Researcher: The target is an SRPBCC domain-containing protein from Flavobacteriales, and the binder a nanobody, numbered sequentially.

Target: MIGNPLIIEKQYNCTIEVLWNAISNPNAMKEWYFDVKGFELEVGNQFEFYAGEYLHECRIEDVFLYHKLVYTWTYPIYEGESEVTFLINPDKEFENYSQLKLIHDGIASFPQDDANFSRNSFEAGWEELLEISLREYVE

Starting nanobody: DVQLVESGGGVVQPGGSLRLSCVASGYTPSIVIIGWYRQAPGKEREKVAHITDGGIINYADSAKGRFTISRDESKNTVYLQMNSLRPEDTAAYYCRADIGAIGGVYWGQGTLVTVSS

A model of the two together, with the target as the first chain:
């Protein structure tokens, strides 16, 4: 892993149970995220999905129910390996709100001469997924 | 999400010219590559040209010297200037936007170009 992770934090008007279901249930993920194949919520499970022509291959590294999901994030035909962490916490001030922290570490390990693997590309893609797609799904 | 709308297609004689336009809307800051593909009847869709958000341009061999990709200052409109058109350029032309390896791609509805003698 190369340091300098991408970190994005969002608050949503939903319970932690709703937010956890959105990130850990493949039927929910199909609605806002990706159509993941082979996803089972357990450490060591490998799953995959396409974003357009880009095949992603992932392996779950850690699960703490209603709080934390960690998996690797790789592209089989490209160099590099990264890791994505989702952290969910209830909002400290407002009981109807939940916090999500997305950490994507190792983006610099991907082909940096390809605009599709730039840090800015990942940041823009995560922002759209989290601020638009996930927000629309859970609120 | 990103929406792409093409225009400028039509019927021209061999040797003629057309200018295609693609207007992007929605979450356009995520676009890292935008360009043109085409699909002739019975053939696979193929790249014609693209431009990256950093301004790097790539042309297919069939387009070099005849076609020019460009975009306006807002970066929301991309053009394909097609000169010296040939019957084999007849195809549906599609705008494509790549939003990176995480976000995938978006396509427009297509605009038809017919080059007939």
């Amino acid at each position: 892993m190369i340091g300098n992770p991408l970190i994005i934090e969002k608050q949503y008007n939903c319970t932690i149970e709703v937010l956890w279901n959105a990130i850990s249930n493949p039927n929910a993920m199909k609605e806002w995220y990706f159509d993941v194949k082979g996803f089972e919520l357990e450490v060591g499970n490998q799953f995959e999905f396409y974003a357009g022509e880009y095949l992603h291959e992932c392996r779950i590294e850690d699960v703490f129910l209603y709080h934390k999901l960690v998996y690797t994030w790789t592209y089989p035909i490209y160099e590099g390996e990264s890791e994505v962490t989702f952290l969910i916490n209830p909002d400290k001030e407002f009981e109807n709100y939940s916090q999500l922290k997305l950490i994507h570490d190792g983006i610099a390990s991907f082909p940096q001469d390809d605009a599709n693997f730039s840090r800015n590309s990942f940041e823009a893609g995560w922002e759209e997924l989290l601020e638009i797609s996930l927000r629309e799904y859970v609120e | 999400d990103v929406q792409l709308v093409e225009s400028g297609g039509g019927v021209v004689q061999p040797g003629g010219s057309l200018r295609l336009s693609c207007v992007a809307s929605g979450y356009t800051p995520s676009i890292v590559i935008i360009g043109w593909y085409r699909q002739a009847p019975g053939k696979e869709r193929e790249k014609v040209a693209h431009i990256t958000d950093g301004g790097i341009i790539n042309y297919a061999d069939s387009a070099k010297g005849r076609f020019t990709i460009s975009r306006d200052e807002s970066k929301n409109t991309v053009y394909l200037q097609m000169n010296s058109l040939r019957p084999e350029d007849t195809a549906a032309y599609y705008c494509r936007a790549d939003i990176g390896a995480i976000g995938g791609v978006y396509w427009g509805q297509g605009t038809l170009v017919t080059v007939s003698s």

Where is the site?

Modeller: Along the target's helical stretch from Asn120 to Glu136, with neighbouring strands and loops. All structures and binding changes here are computed, not measured.

Researcher: The first candidate changes the binder's serine 30 to glutamate and isoleucine 102 to phenylalanine. Ser30, in CDR1, touches target Ala124; Ile102, in CDR3, sits among target Trp73, Phe122, Gly125, Trp126 and Leu129.

Modeller: It ranks worse, with no reliable pose. The ring may crowd that hydrophobic pocket, or nearby acids may repel the glutamate.

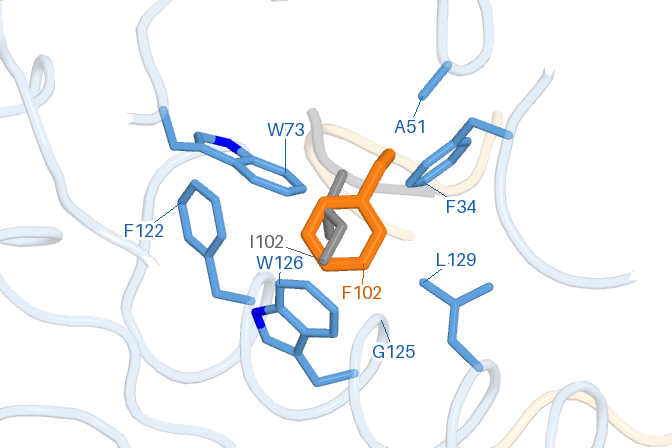
Isoleucine 102 to phenylalanine near target Trp73 and Trp126, with the old side chain gray, the new orange and target residues blue. The close-ups each come from a single predicted structure, whose polar contacts are dashed; the text goes by what most predictions agree on, which may be fewer bonds.

Researcher: What about isoleucine 99 to glutamine? This CDR3 residue grazes target Ser121 and Glu128.

Modeller: The modelled interaction gets stronger, making this the running best. Gln99 only brushes Glu128, so contacts explain little; polar surroundings may suit it.

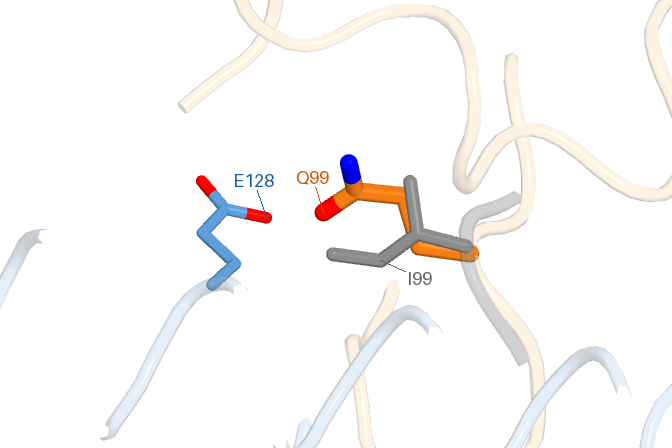
Isoleucine 99 to glutamine beside target Glu128.

Researcher: And isoleucine 102 to tyrosine, in the target's hydrophobic pocket?

Modeller: Far worse in rank, and without a dependable pose. The pocket probably cannot accommodate a ring and its hydroxyl.

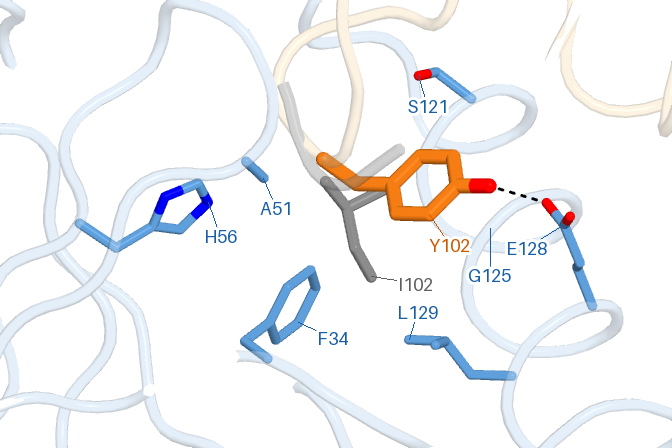
Isoleucine 102 to tyrosine near target Phe34, His56 and Leu129.

Researcher: Take threonine 28 to isoleucine with glutamine 99 to serine. Thr28, in CDR1, has no lasting contact; Gln99 skims target Glu128.

Modeller: The pair ranks better and is carried forward. Ile28 makes no lasting contact either, while Ser99 lightly meets target Asn116 and Ser121. Neither can be credited separately.

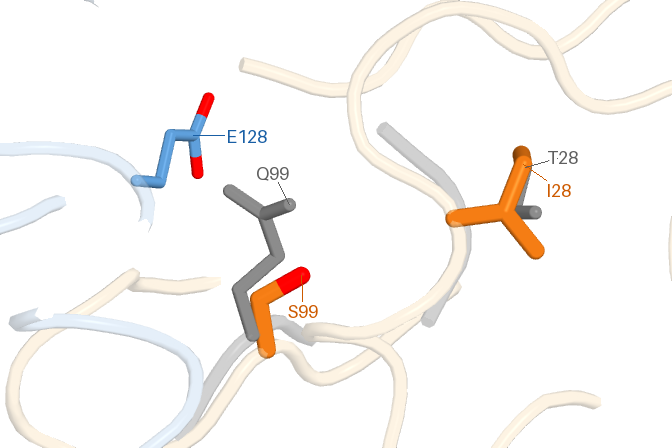
Glutamine 99 to serine and threonine 28 to isoleucine, with target Glu128.

Researcher: How about proline 29 to arginine with isoleucine 102 to histidine? Pro29, in CDR1, grazes target Ala124, and Ile102 fills the pocket.

Modeller: The modelled interaction weakens. Arg29 rests against Ala124. His102 hydrogen-bonds to target Ser121 and the Phe122 backbone but loses Trp73, Trp126 and Leu129. Those bonds may not repay the lost hydrophobic packing.

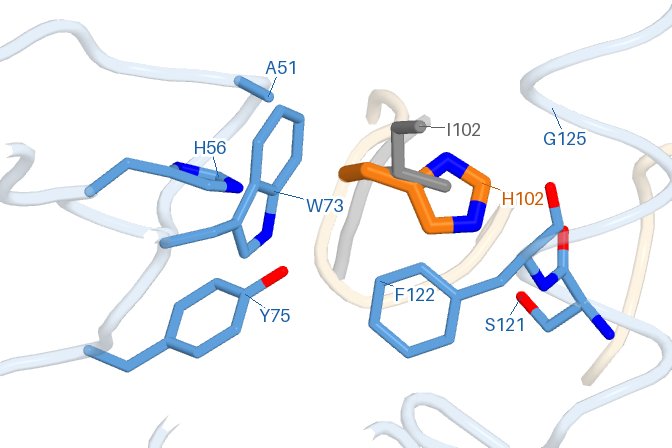
Isoleucine 102 to histidine near target Trp73, Ser121 and Phe122.

Researcher: Tyrosine 27 to arginine? This CDR1 ring lies against target Glu128 and Ile132.

Modeller: That ranks far worse. Arg27 reaches both without forming a salt bridge, and binder Asp1 and Val32 each lose a contact. A flat ring likely supports this region better.

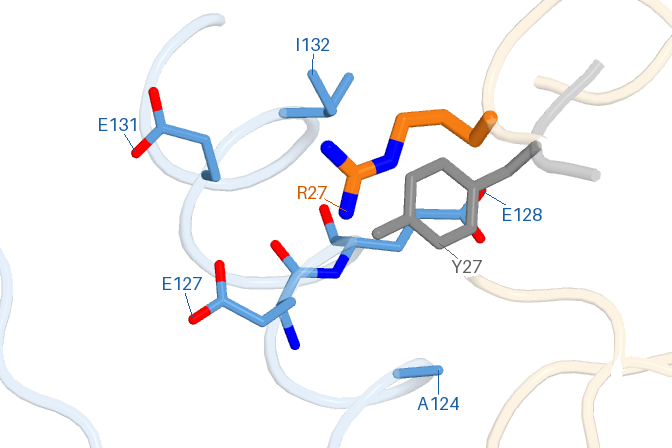
Tyrosine 27 to arginine near target Glu128 and Ile132.

Researcher: Consider alanine 101 to histidine in CDR3. Ala101 nestles against target Tyr54, Tyr75 and Phe117, its backbone hydrogen-bonding to His56 and Asn116.

Modeller: The modelled interaction gets much weaker, and the pose is uncertain. The space probably fits little beyond a methyl group.

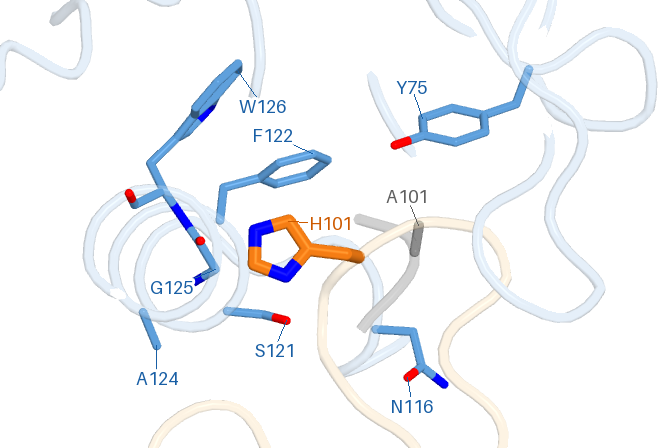
Alanine 101 to histidine, overlaid on the earlier pose, near target Tyr75, Asn116 and Phe122.

Researcher: And glycine 100 to alanine, next door? Gly100's backbone hydrogen-bonds to target Asn116.

Modeller: It ranks far worse, with no convincing placement. Even a methyl may clash, or the turn may need backbone angles that favor glycine.

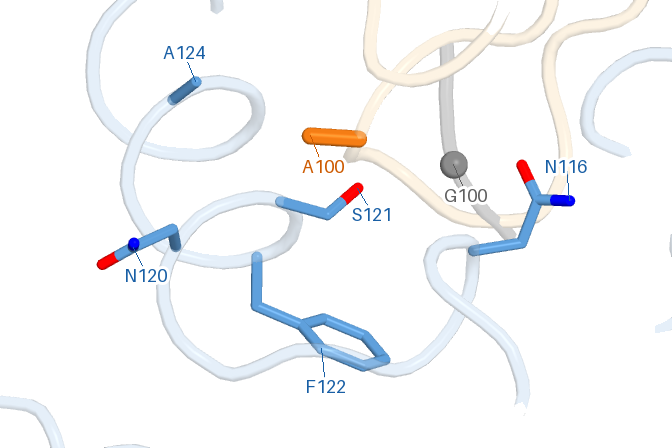
Glycine 100 to alanine, overlaid on the earlier pose, near target Asn116 and Ser121.

Researcher: What does proline 29 to arginine do alone, replacing that light touch on target Ala124?

Modeller: It strengthens the modelled interaction and joins the running best. Arg29 contacts target Ala124 and Glu127, and binder Tyr27 gains a hydrogen bond to Ala124's backbone. Positive charge plausibly suits this acidic helix. That points to histidine as the earlier pair's problem.

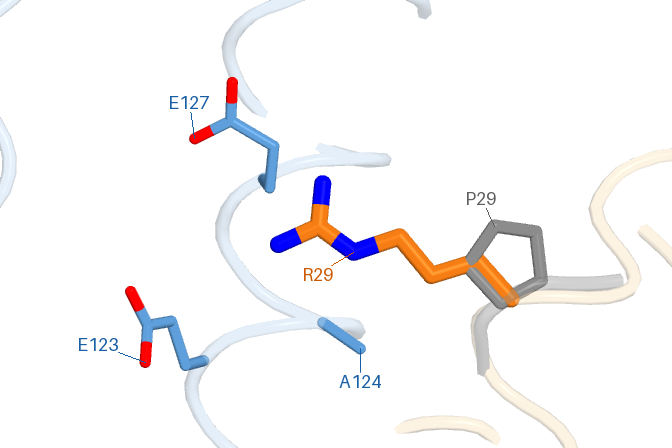
Proline 29 to arginine near target Glu123, Ala124 and Glu127.

Researcher: Glycine 104 to aspartate? This CDR3 glycine skims target Ala51 and Gly52.

Modeller: The ranking is about level, so it is not adopted. Asp104 only grazes Gly52. Binder Ala101 and Gly103 gain backbone hydrogen bonds while Gly100 loses one, perhaps an even trade.

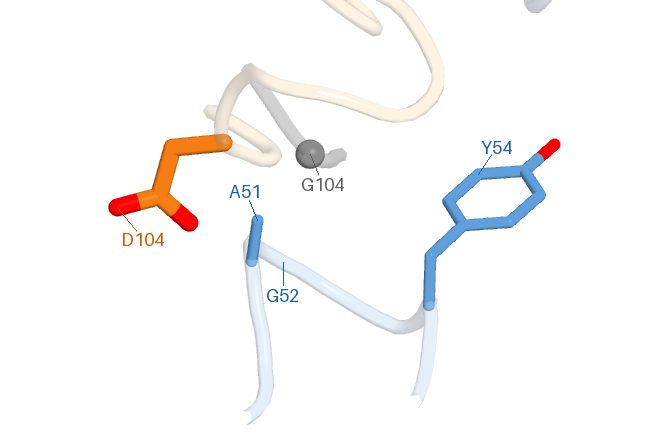
Glycine 104 to aspartate near target Ala51, Gly52 and Tyr54.

Researcher: What of tyrosine 27 to asparagine? Tyr27 now covers target Ala124, Glu128 and Ile132, besides its hydrogen bond.

Modeller: The modelled interaction becomes much weaker. Asn27 hydrogen-bonds to Glu128 but loses Ala124 and Ile132. As with arginine, the broad ring seems hard to replace.

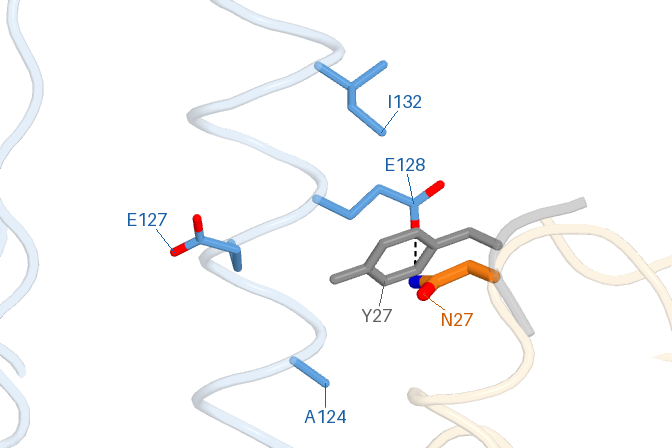
Tyrosine 27 to asparagine near target Ala124, Glu128 and Ile132.

Researcher: Isoleucine 33 to tyrosine, in CDR1, where Ile33 brushes target Ala115 and Asn116?

Modeller: This candidate ranks worse. Tyr33 hydrogen-bonds to Asn116, but binder Tyr27 stops packing against target Ala124. The added bulk may shift the loop.

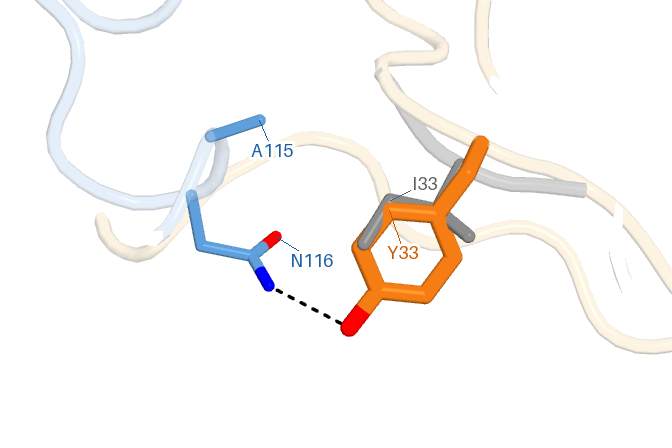
Isoleucine 33 to tyrosine beside target Ala115 and Asn116.

Researcher: And serine 99 to glycine? Ser99 lightly touches target Asn116 and Ser121.

Modeller: It ranks far worse. Gly99's backbone hydrogen-bonds to Ser121, yet binder Tyr27 again loses packing with target Ala124. Having no side chain may leave CDR3 too flexible.

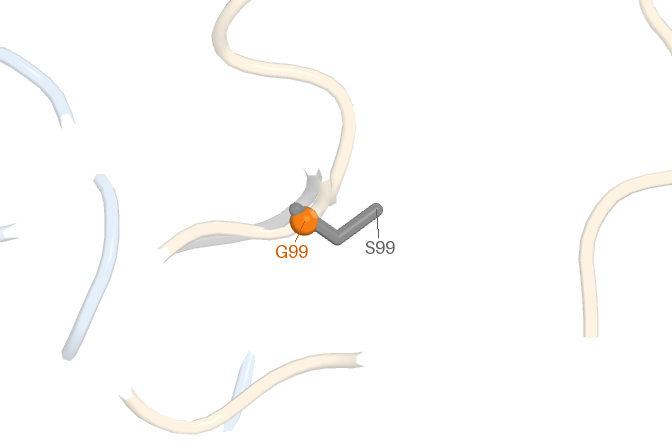
Serine 99 to glycine, with no target residue close enough to draw.

Researcher: How does valine 105 to isoleucine fare? Val105, in CDR3, just reaches target Gly52.

Modeller: The modelled interaction is essentially unchanged, and valine stays. Ile105 meets target Glu53 and Tyr54, but this extra packing apparently adds little.

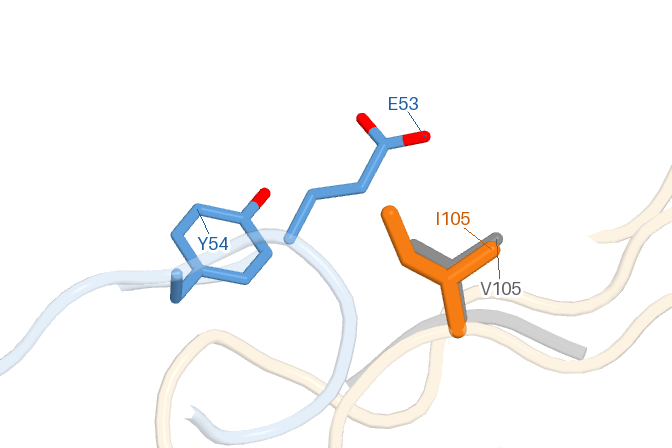
Valine 105 to isoleucine beside target Glu53 and Tyr54.

Researcher: Take glycine 104 to aspartate with tyrosine 106 to tryptophan. Gly104 skims target Ala51 and Gly52; Tyr106, also in CDR3, has no consistent contact.

Modeller: Together they rank far worse, with no trustworthy pose. Aspartate alone is neutral, so suspicion falls on tryptophan or the combination, perhaps through distortion of the loop.

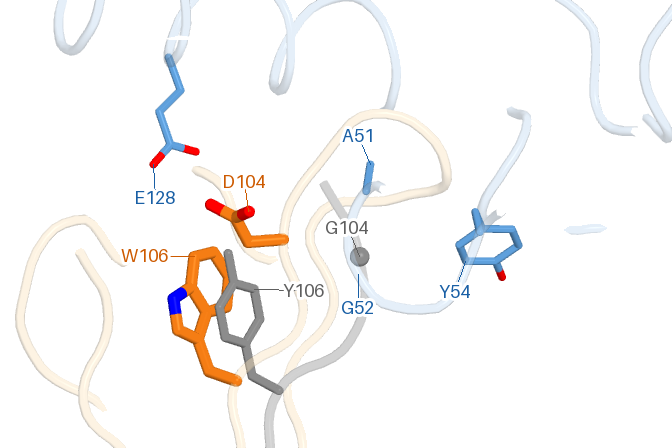
Glycine 104 to aspartate and tyrosine 106 to tryptophan, with target Gly52, Tyr54 and Glu128.

Researcher: And glycine 104 to aspartate with valine 105 to proline? Both old residues graze target Gly52, and Gly104 also Ala51.

Modeller: The modelled interaction gets stronger, and both substitutions are kept. Asp104 contacts Ala51 and hydrogen-bonds to Gly52's backbone, while Pro105 rests against Gly52. Binder Ser30 gains a hydrogen bond to target Glu128, though Tyr27 lets go of target Ala124. Proline may stiffen the loop and position the aspartate, but it is untested alone.

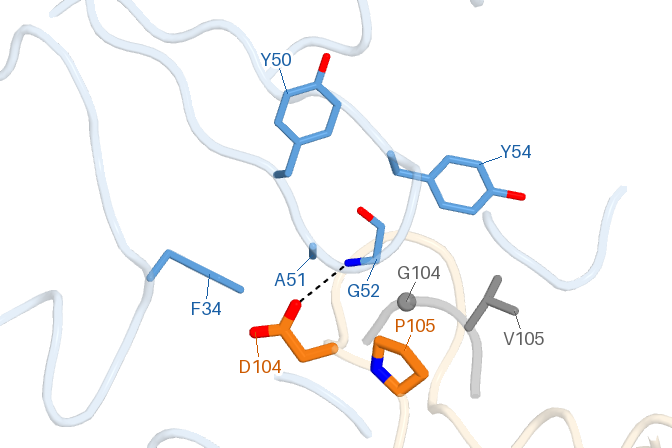
Glycine 104 to aspartate and valine 105 to proline near target Ala51 and Gly52.

Researcher: Which design is best overall?

Modeller: That one, carrying Ile28, Arg29, Ser99, Asp104 and Pro105. It ranks far better than the start, with a confidently predicted interface.

Its sequence: DVQLVESGGGVVQPGGSLRLSCVASGYIRSIVIIGWYRQAPGKEREKVAHITDGGIINYADSAKGRFTISRDESKNTVYLQMNSLRPEDTAAYYCRADSGAIGDPYWGQGTLVTVSS

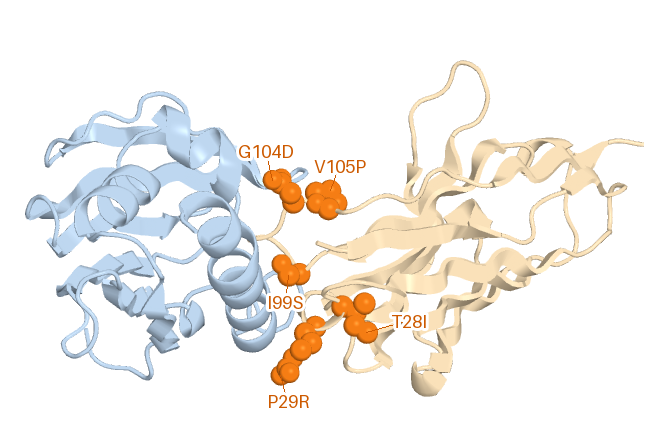
The final complex, target pale blue and binder pale orange, with side chains that differ from the start as orange spheres.

Researcher: What does this target want from a binder?

Modeller: The predictions favor a compact CDR3 tip: Gly100, Ala101 bonding through its backbone to target His56 and Asn116, and aliphatic Ile102 in the pocket around target Trp73 and Trp126. They favor binder Tyr27 against target Glu128 and Ile132, arginine at 29 near the acidic helix, small polar serine at 99, and Asp104 with Pro105 beside target Gly52. Binder Arg96 keeps its salt bridge to target Glu53, though no candidate tests it.

In the binder, they disfavor rings at 102, enlarging 100 or 101, glycine at 99, tyrosine at 33, probably tryptophan at 106, and trading Tyr27 for arginine or asparagine. A new hydrogen bond does not appear to make up for lost packing at 27 or 102.